# Mutating a minibinder against a glycosyl-hydrolase 97 domain protein

The target was a glycosyl-hydrolase 97 C-terminal oligomerisation domain-containing protein from a Bacteroidota bacterium.

Target sequence: MDYTPGGYSNNTYDHLTTYGFELALTVILETGIMHHADTPGQTLGLPPYAVDFLKNVPVVWEETKFLAGYPGKDVVIARKNGKRWYIAGVNGENMEKELSIDLARLGTVPANIVLIIDGDGPRDLQSTEISPVDGKLNIRLQPYGGFTGSWE

Starting minibinder sequence: LPHYTLPQIRVIFRYIDGLAAVLASEDYEGFPLEGLSEEEREERYREGMRELEEAEREIRAMQQ

Co-folded model of the target and the binder:
């Protein structure tokens, strides 16, 4: 069981979301709602690819598409700025889930997506590059987890 | 990065659900909202915007 006594530390119930969830909000929430990310304490200890993402994520979006989700449970959206698309998703439930996200609504399915996803723990991240399978992006979300992705 | 509590996650999802409603009112293909009349879509848009604005204010308060 990958569990510290703090797994029940939801007696500290105050802090449930993963870093993946929180990064995803930079795409999902409109500019001006979130204090981004570049406060010194917020970026200290983040891996370089996450710091780079936060430095480059747009504050203005030209297009937004709803790709998946159920009210109160989860969401996946994509937003575009210039030539670059960003996709982000969050899981609002206390259970791991898998989503298969159909990218056809975007008009063109990318050959490769650079993902930032949750790692082994809520404060761990990993970055990987994947290719959609049959036009779909398959993502596993941790409880209260999330992800981002981008491509040109 | 801020970590969120369950009440804060609920507020965030009110924003998310409002955003989804707005997006669905503009483009309803392939979603459970198919078949809405123009009037129903407009009401969805207005309700979505209201929820989005209310949740936005709460989210901003959470970040102070």
């Amino acid at each position: 069981m990958d569990y510290t006594p703090g797994g029940y530390s939801n007696n500290t119930y105050d802090h449930l979301t993963t870093y993946g969830f929180e990064l995803a909000l930079t795409v999902i929430l409109e500019t001006g709602i979130m204090h981004h990310a570049d406060t010194p304490g917020q970026t200290l200890g983040l891996p370089p690819y996450a710091v780079d993402f936060l430095k480059n994520v747009p504050v203005v979006w030209e297009e937004t598409k709803f790709l998946a989700g159920y009210p109160g449970k989860d969401v996946v959206i994509a937003r575009k700025n210039g030539k670059r698309w960003y996709i982000a998703g969050v899981n609002g439930e206390n259970m791991e889930k898998e989503l298969s996200i159909d990218l056809a609504r975007l008009g063109t399915v990318p050959a490769n997506i650079v993902l930032i996803i949750d790692g082994d723990g809520p404060r761990d991240l990993q970055s990987t590059e994947i290719s959609p399978v049959d036009g779909k992006l398959n993502i596993r979300l941790q409880p209260y987890g999330g992800f981002t992705g981008s491509w040109e | 990065l801020p970590h969120y509590t369950l009440p804060q996650i609920r507020v965030i999802f009110r924003y998310i659900d409002g955003l989804a409603a707005v997006l669905a009112s503009e483009d309803y293909e392939g979603f459970p909202l198919e078949g809405l009349s123009e009037e129903e879509r407009e009401e969805r848009y207005r309700e979505g915007m209201r929820e989005l604005e209310e949740a936005e204010r709460e989210i901003r308060a959470m970040q102070q």

All structures and binding outcomes here were predicted computationally, and none was measured in an experiment.

## The N-terminal loop and first helix

Computationally, the binder carrying Y4T, L6V and A20F bound less well than its parent, the starting design. In the binder's N-terminal loop, T4 gained a hydrogen bond to target E22 but lost the tyrosine's contact with target L25 and its backbone bond to target L16. In the first helix, V6 no longer reached target L16, while F20 met target F66 as alanine had. The smaller side chains may have loosened the fit, though no mutation was tested alone.

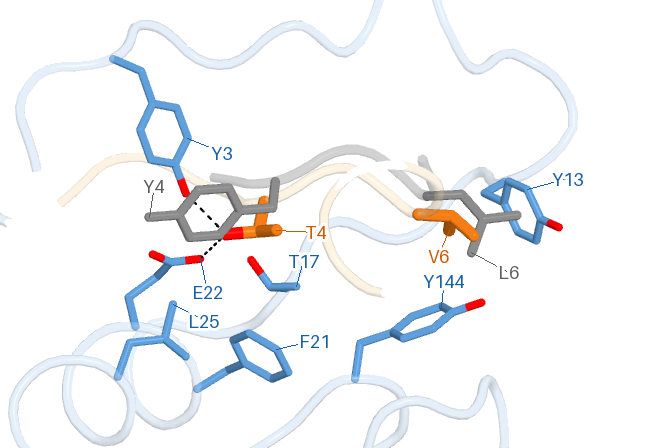
Y4T and L6V near target T17, E22, L25 and Y144, with old side chains gray, new ones orange and target residues blue. Here and below, any dashes link polar atoms that lie close in one sampled model; only those that persist from model to model count as bonds in the text.

For F13S, L23W and D27K, the predicted binding outlook was strongly negative. The variant could not be placed reliably on the target. In the parent, binder F13 had nestled among target F21, G72 to D74 and V90 to G92, binder L23 had met target T64 and F66, and binder D27 had formed a salt bridge with target R105. The lost ring, added bulk and reversed charge could each have contributed.

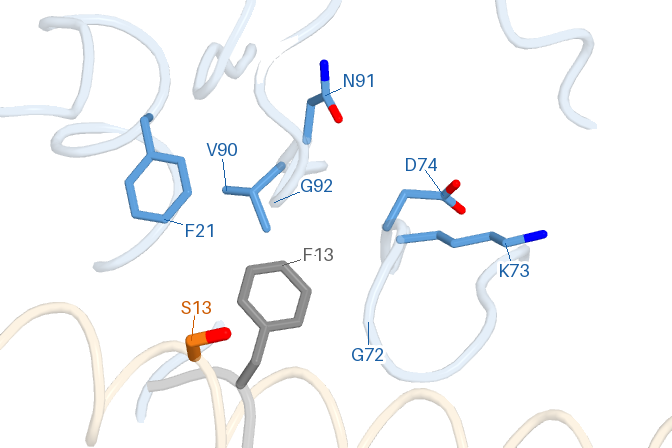
F13S among target F21, G72, K73, D74 and V90.

With P2R and I16E, the binder was predicted to bind far less avidly, again without a dependable pose. Binder P2 had only grazed the target, whereas I16 in the first helix had rested against target I28 and V75. Placing a charge on that nonpolar patch seemed the likelier cause.

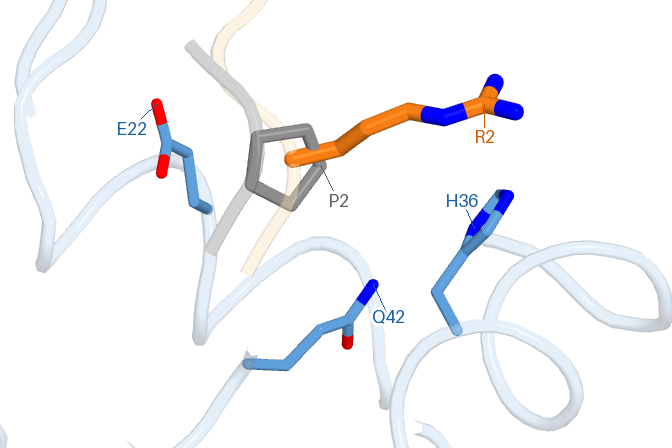
P2R near target E22, H36 and Q42.

When T5K and I9H were modeled, the complex was greatly destabilized. Binder K5 lost threonine's faint contacts, and H9 gained a hydrogen bond to the backbone of target H15 but left target Y144. The pose shifted, and binder H3 lost its hydrogen bonds to target H15 and R123. A polar ring may have fitted poorly where isoleucine had lain against target L16 and Y144.

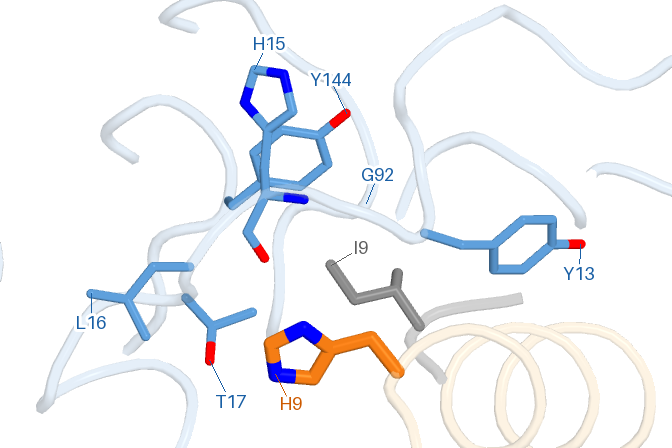
I9H beside target H15, L16, T17 and Y144.

## The first helix and its flanking loops

The binder bearing F31V was predicted to engage the target about as tightly as the parent. In the loop between the helices, F31 had leaned on target F66 and R105, while valine found no lasting partner. Those ring contacts appeared dispensable.

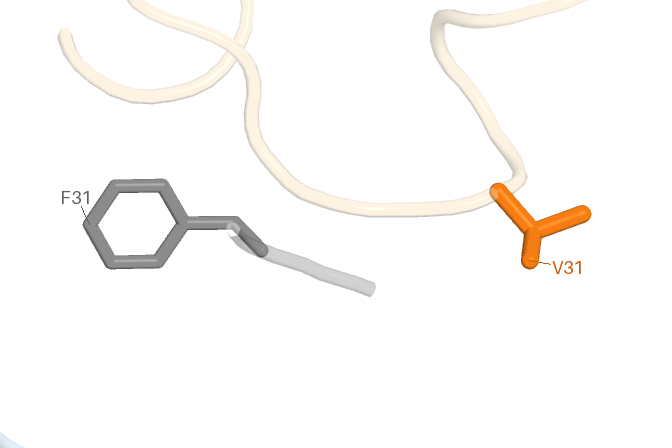
F31V, with the old binder laid onto the new pose and no target residue close enough to draw.

Computationally, the Y4F variant bound comparably to the parent, which remained the starting design. Phenylalanine preserved the backbone hydrogen bonds and the contacts with target T17, E22 and L25, and also reached target M34. The tyrosine hydroxyl therefore seemed to add little.

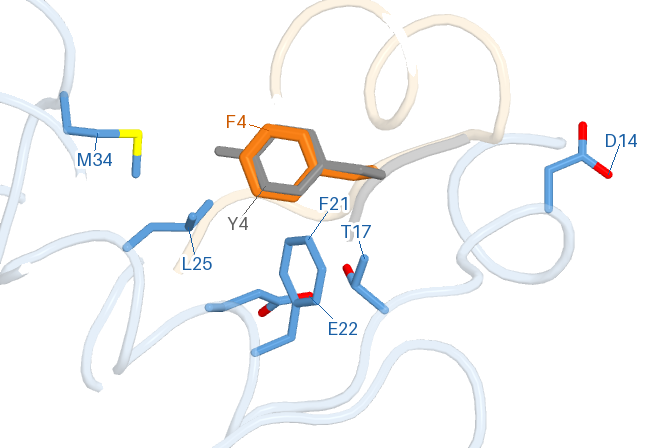
Y4F among target T17, E22, L25 and M34.

For D17E, the computed binding outlook was positive, and this variant became the parent. Both acids, in the first helix, touched target P71 and hydrogen-bonded to the backbone of target G72. Elsewhere, binder L19 and S25 gained contact with target F66, while binder L6 and F13 lost some packing. The longer side chain may have reseated the helix, but its own contacts did not explain the gain.

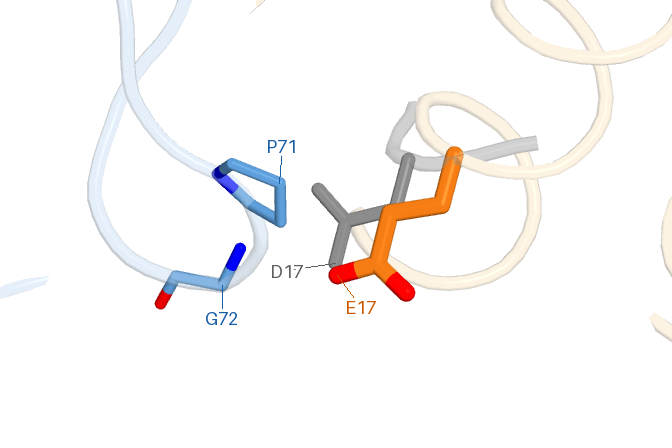
D17E beside target P71 and G72.

With F31R, the binder was expected to bind less avidly than its new parent. The phenylalanine had by then settled against target P71, and arginine made no persistent contact. Binder D27 also lost its salt bridge to target R105, suggesting a disturbed connecting loop.

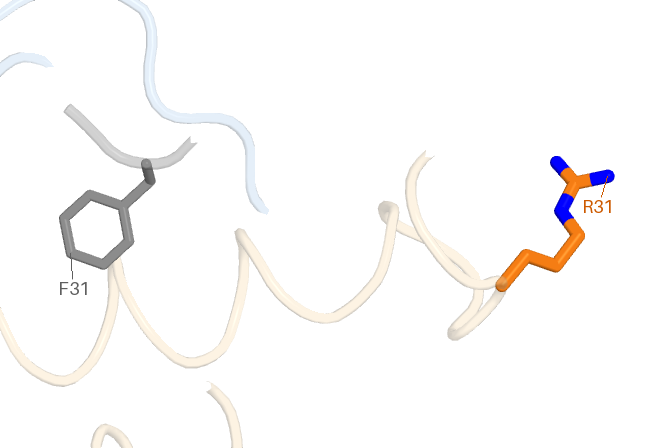
F31R, with the old binder overlaid on the new pose and no target residue within drawing range.

## Both helices and the edges of the interface

When G18A, F31R and E56A were modeled together, the complex was stabilized, and all three were carried forward. Binder A18 and R31 made no sustained contact, while A56 in the second helix touched target I33 as glutamate had. Since F31R alone had been unfavorable, the gain presumably depended on one or both alanines. A18 could have steadied the first helix, and A56 removed a charge beside a nonpolar target side chain.

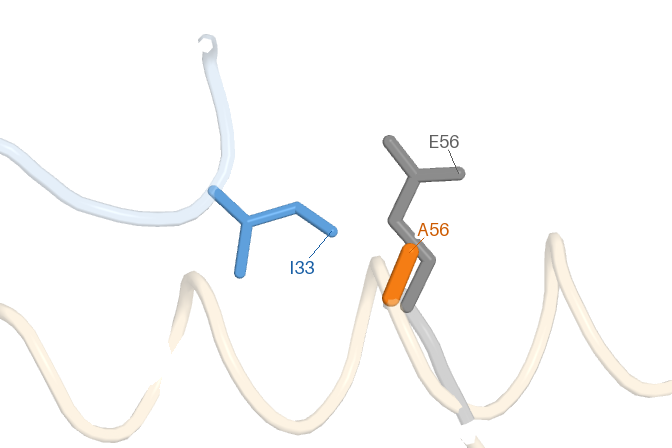
E56A next to target I33.

The binder bearing V22A was predicted to hold the target about as tightly as the parent, and the mutation was not kept. Neither side chain at this first-helix position consistently reached the target. Binder D27 lost its salt bridge to target R105, perhaps offset by new contacts with target H15 and F66.

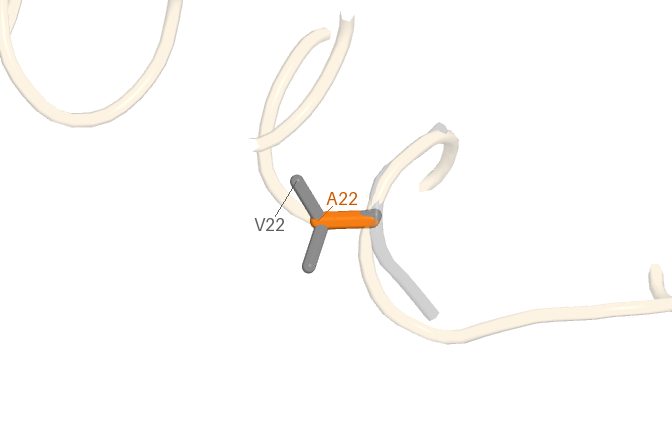
V22A, with no target residue near enough to show.

Computationally, the binder carrying L1M, F13L and A56L bound far less well than the parent. M1 kept leucine's packing partners and added target L46, and L56 still met target I33. Binder L13, however, retained only target G72 and K73, losing F21, D74, V90 and G92. An underfilled pocket was the most plausible explanation, suggesting that hydrophobicity alone could not replace the ring.

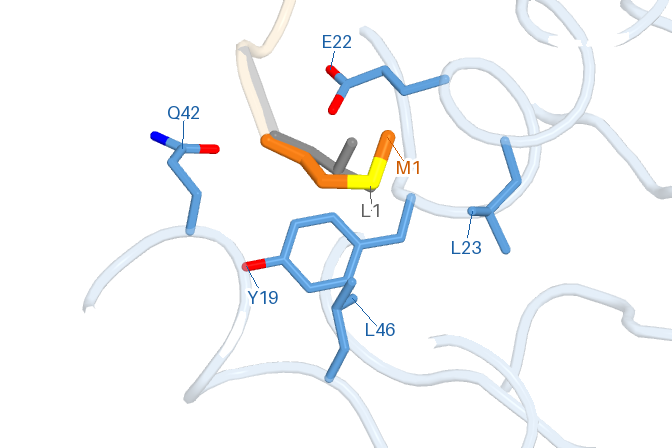
L1M among target Y19, E22, L23, Q42 and L46.

For A24E, the predicted outlook was neutral, and the parent was retained. Neither alanine nor glutamate, at the end of the first helix, held on to the target, so the added charge probably stayed in solvent.

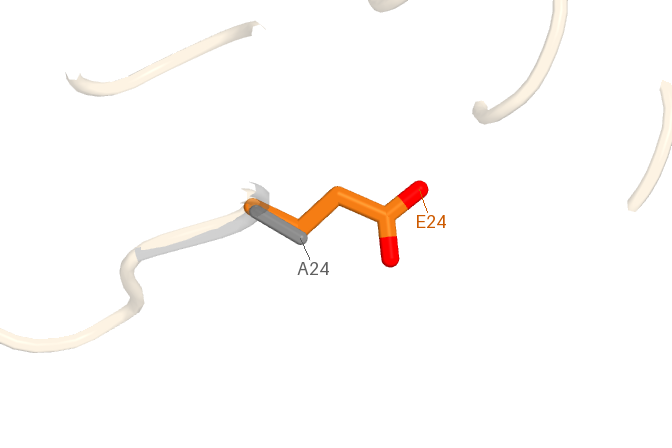
A24E, with no target residue close enough to draw.

With L19I, the binder was predicted to bind less avidly. Both isomers touched target F66, but binder S25 lost that contact, and the salt bridge to target R105 passed from binder D27 to E26. Isoleucine branches closer to the backbone, which may have suited this helical position less well.

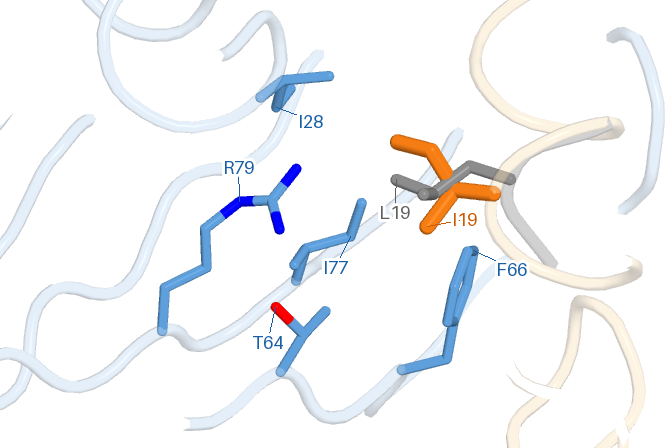
L19I near target I28, T64, F66, I77 and R79.

When A24E and P32G were modeled, the complex was destabilized. Neither position had a lasting target contact before or after, yet binder S25 drew away from target F66 and binder D27 lost packing against target R105. A24E alone had been neutral, which implicated P32G in this pairing, perhaps through a more flexible connecting loop.

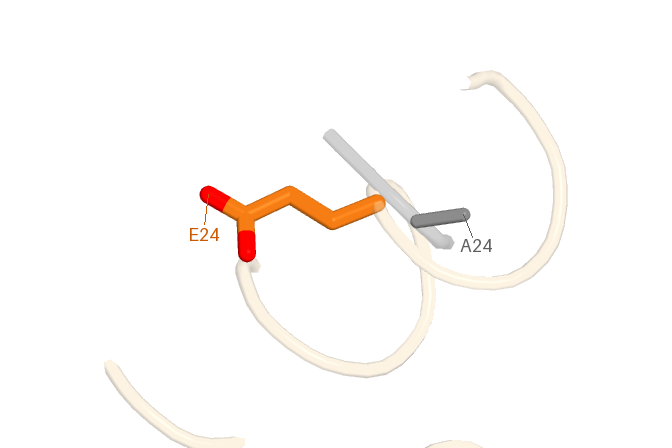
A24E in the paired variant, with no target residue in drawing range.

The binder bearing I16P, E17M and E29K was predicted to engage the target far less tightly than the parent. P16 still met target I28 and V75, and M17 reached target F66, Y70 and P71, where glutamate had only brushed P71. Binder K29 gave up target Y70, and binder Y15 lost its hydrogen bond to the backbone of target E30. Proline cannot donate a backbone hydrogen bond and may have distorted the helix, although its effect was not isolated.

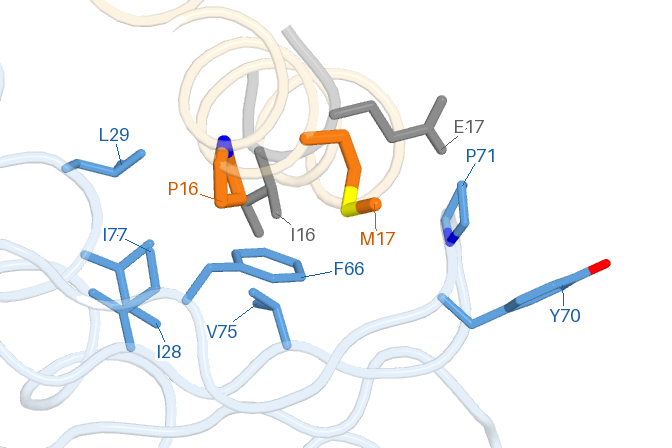
I16P and E17M near target I28, F66, Y70, P71 and V75.

Computationally, the variant with L1R, I12F and Y15M bound unfavorably compared with the parent. R1 lost leucine's seat against target Y19, E22 and L23 and its backbone bond to target Q42. F12 extended from target L25 to L29 and M34, but M15 could not reproduce tyrosine's hydrogen bond to target E30. Binder A56 and I59 also left target I33, so losses at both ends of the chain may have outweighed the added packing.

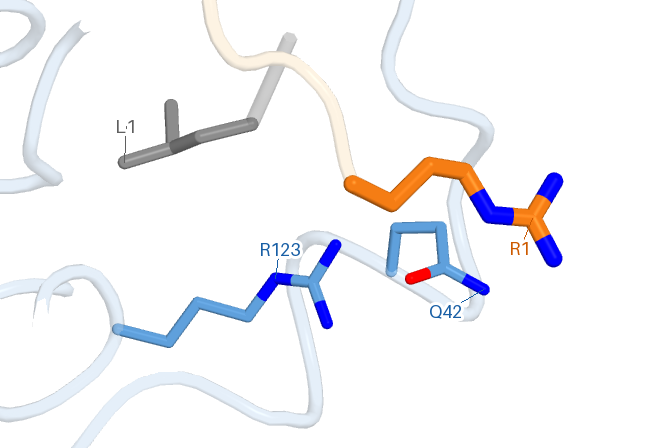
L1R near target Q42 and R123, with the old binder laid onto the new pose.

For R60W, the modeled outlook was neutral, and the parent stayed. In the second helix, tryptophan kept arginine's contact with target I33 and added target H35, while binder E29 lost target Y70. Extra aromatic surface at this edge brought no evident benefit.

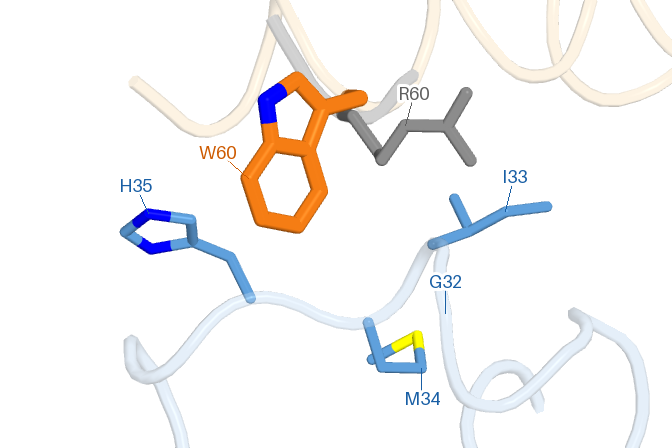
R60W beside target G32, I33, M34 and H35.

## The surface around target F66 and P71

With E17D and P32G, the binder was predicted to bind more avidly, and this variant became the parent. The restored aspartate lay against target P71 and hydrogen-bonded to the backbone of target G72, a bond the glutamate had lost by this stage. G32 stayed off the target like proline, but binder D27 gained a salt bridge to target K65, and the backbone of binder E29 bonded to target R105. A freer loop may have allowed this. Because D17E had helped earlier and P32G had hurt alongside A24E, the effects seemed to depend on the surrounding sequence.

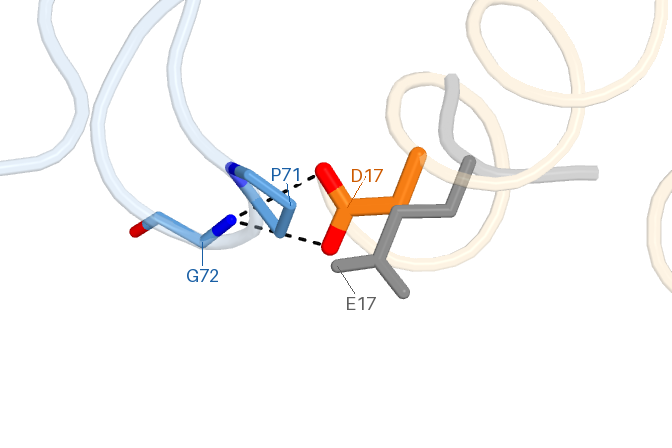
E17D beside target P71 and G72.

When V22A and A24E were modeled on this parent, the complex was greatly destabilized. Binder position 22 remained off the target, but E24 pressed against target F66, which alanine had only skimmed. Binder D27 and E29 lost contacts with target R105, and binder R31 lost its hydrogen bond to the backbone of target F66. Each mutation had been neutral alone in the previous parent, so either their combination or the rearranged loop may have made them costly.

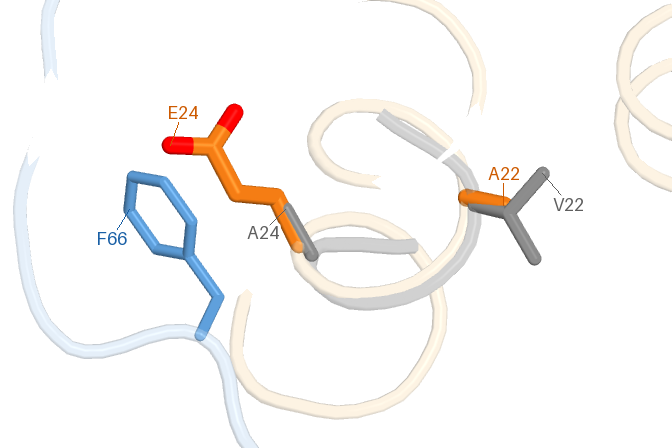
A24E and V22A, shown with target F66.

## The whole interface

The best design was the variant made by E17D and P32G. It differed from the start by G18A, F31R, P32G and E56A, and its predicted binding was far better.

Final sequence: LPHYTLPQIRVIFRYIDALAAVLASEDYEGRGLEGLSEEEREERYREGMRELEEAAREIRAMQQ

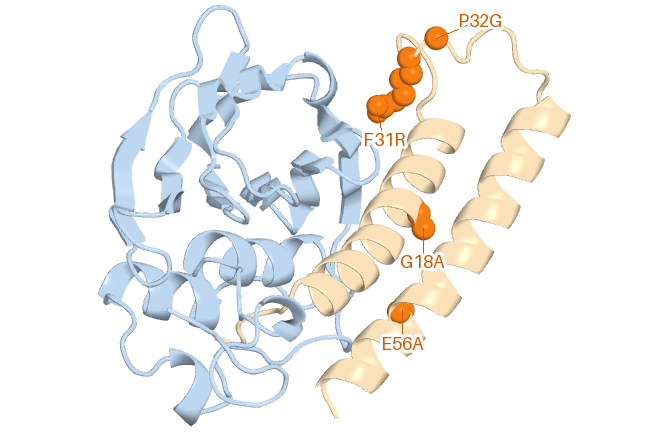
The whole final complex, with the target pale blue, the binder pale orange and side chains that differ from the start as orange spheres.

The predictions favored keeping the first helix's nonpolar face: an aromatic F13 between target F21, G72 and V90, an aliphatic I16 against target I28 and V75, and L6 and I9 against target L16 and Y144. Binder Y15 added a hydrogen bond to the target backbone. At the N-terminus, the favored designs held a nonpolar L1, a hydrogen-bonding H3 and an aromatic ring at position 4. Most of these preferences were inferred from combined mutations.

Around that core, the predictions favored alanines at binder positions 18 and 56, an acid at 17 able to reach target G72, and, alongside D17, a glycine at 32 in a loop that presented binder D27 to target K65 and R105. They disfavored variants that shrank F13, put charge or proline at 16, placed polar side chains at 1 or 9, swapped L19 for isoleucine, or combined E24 with G32.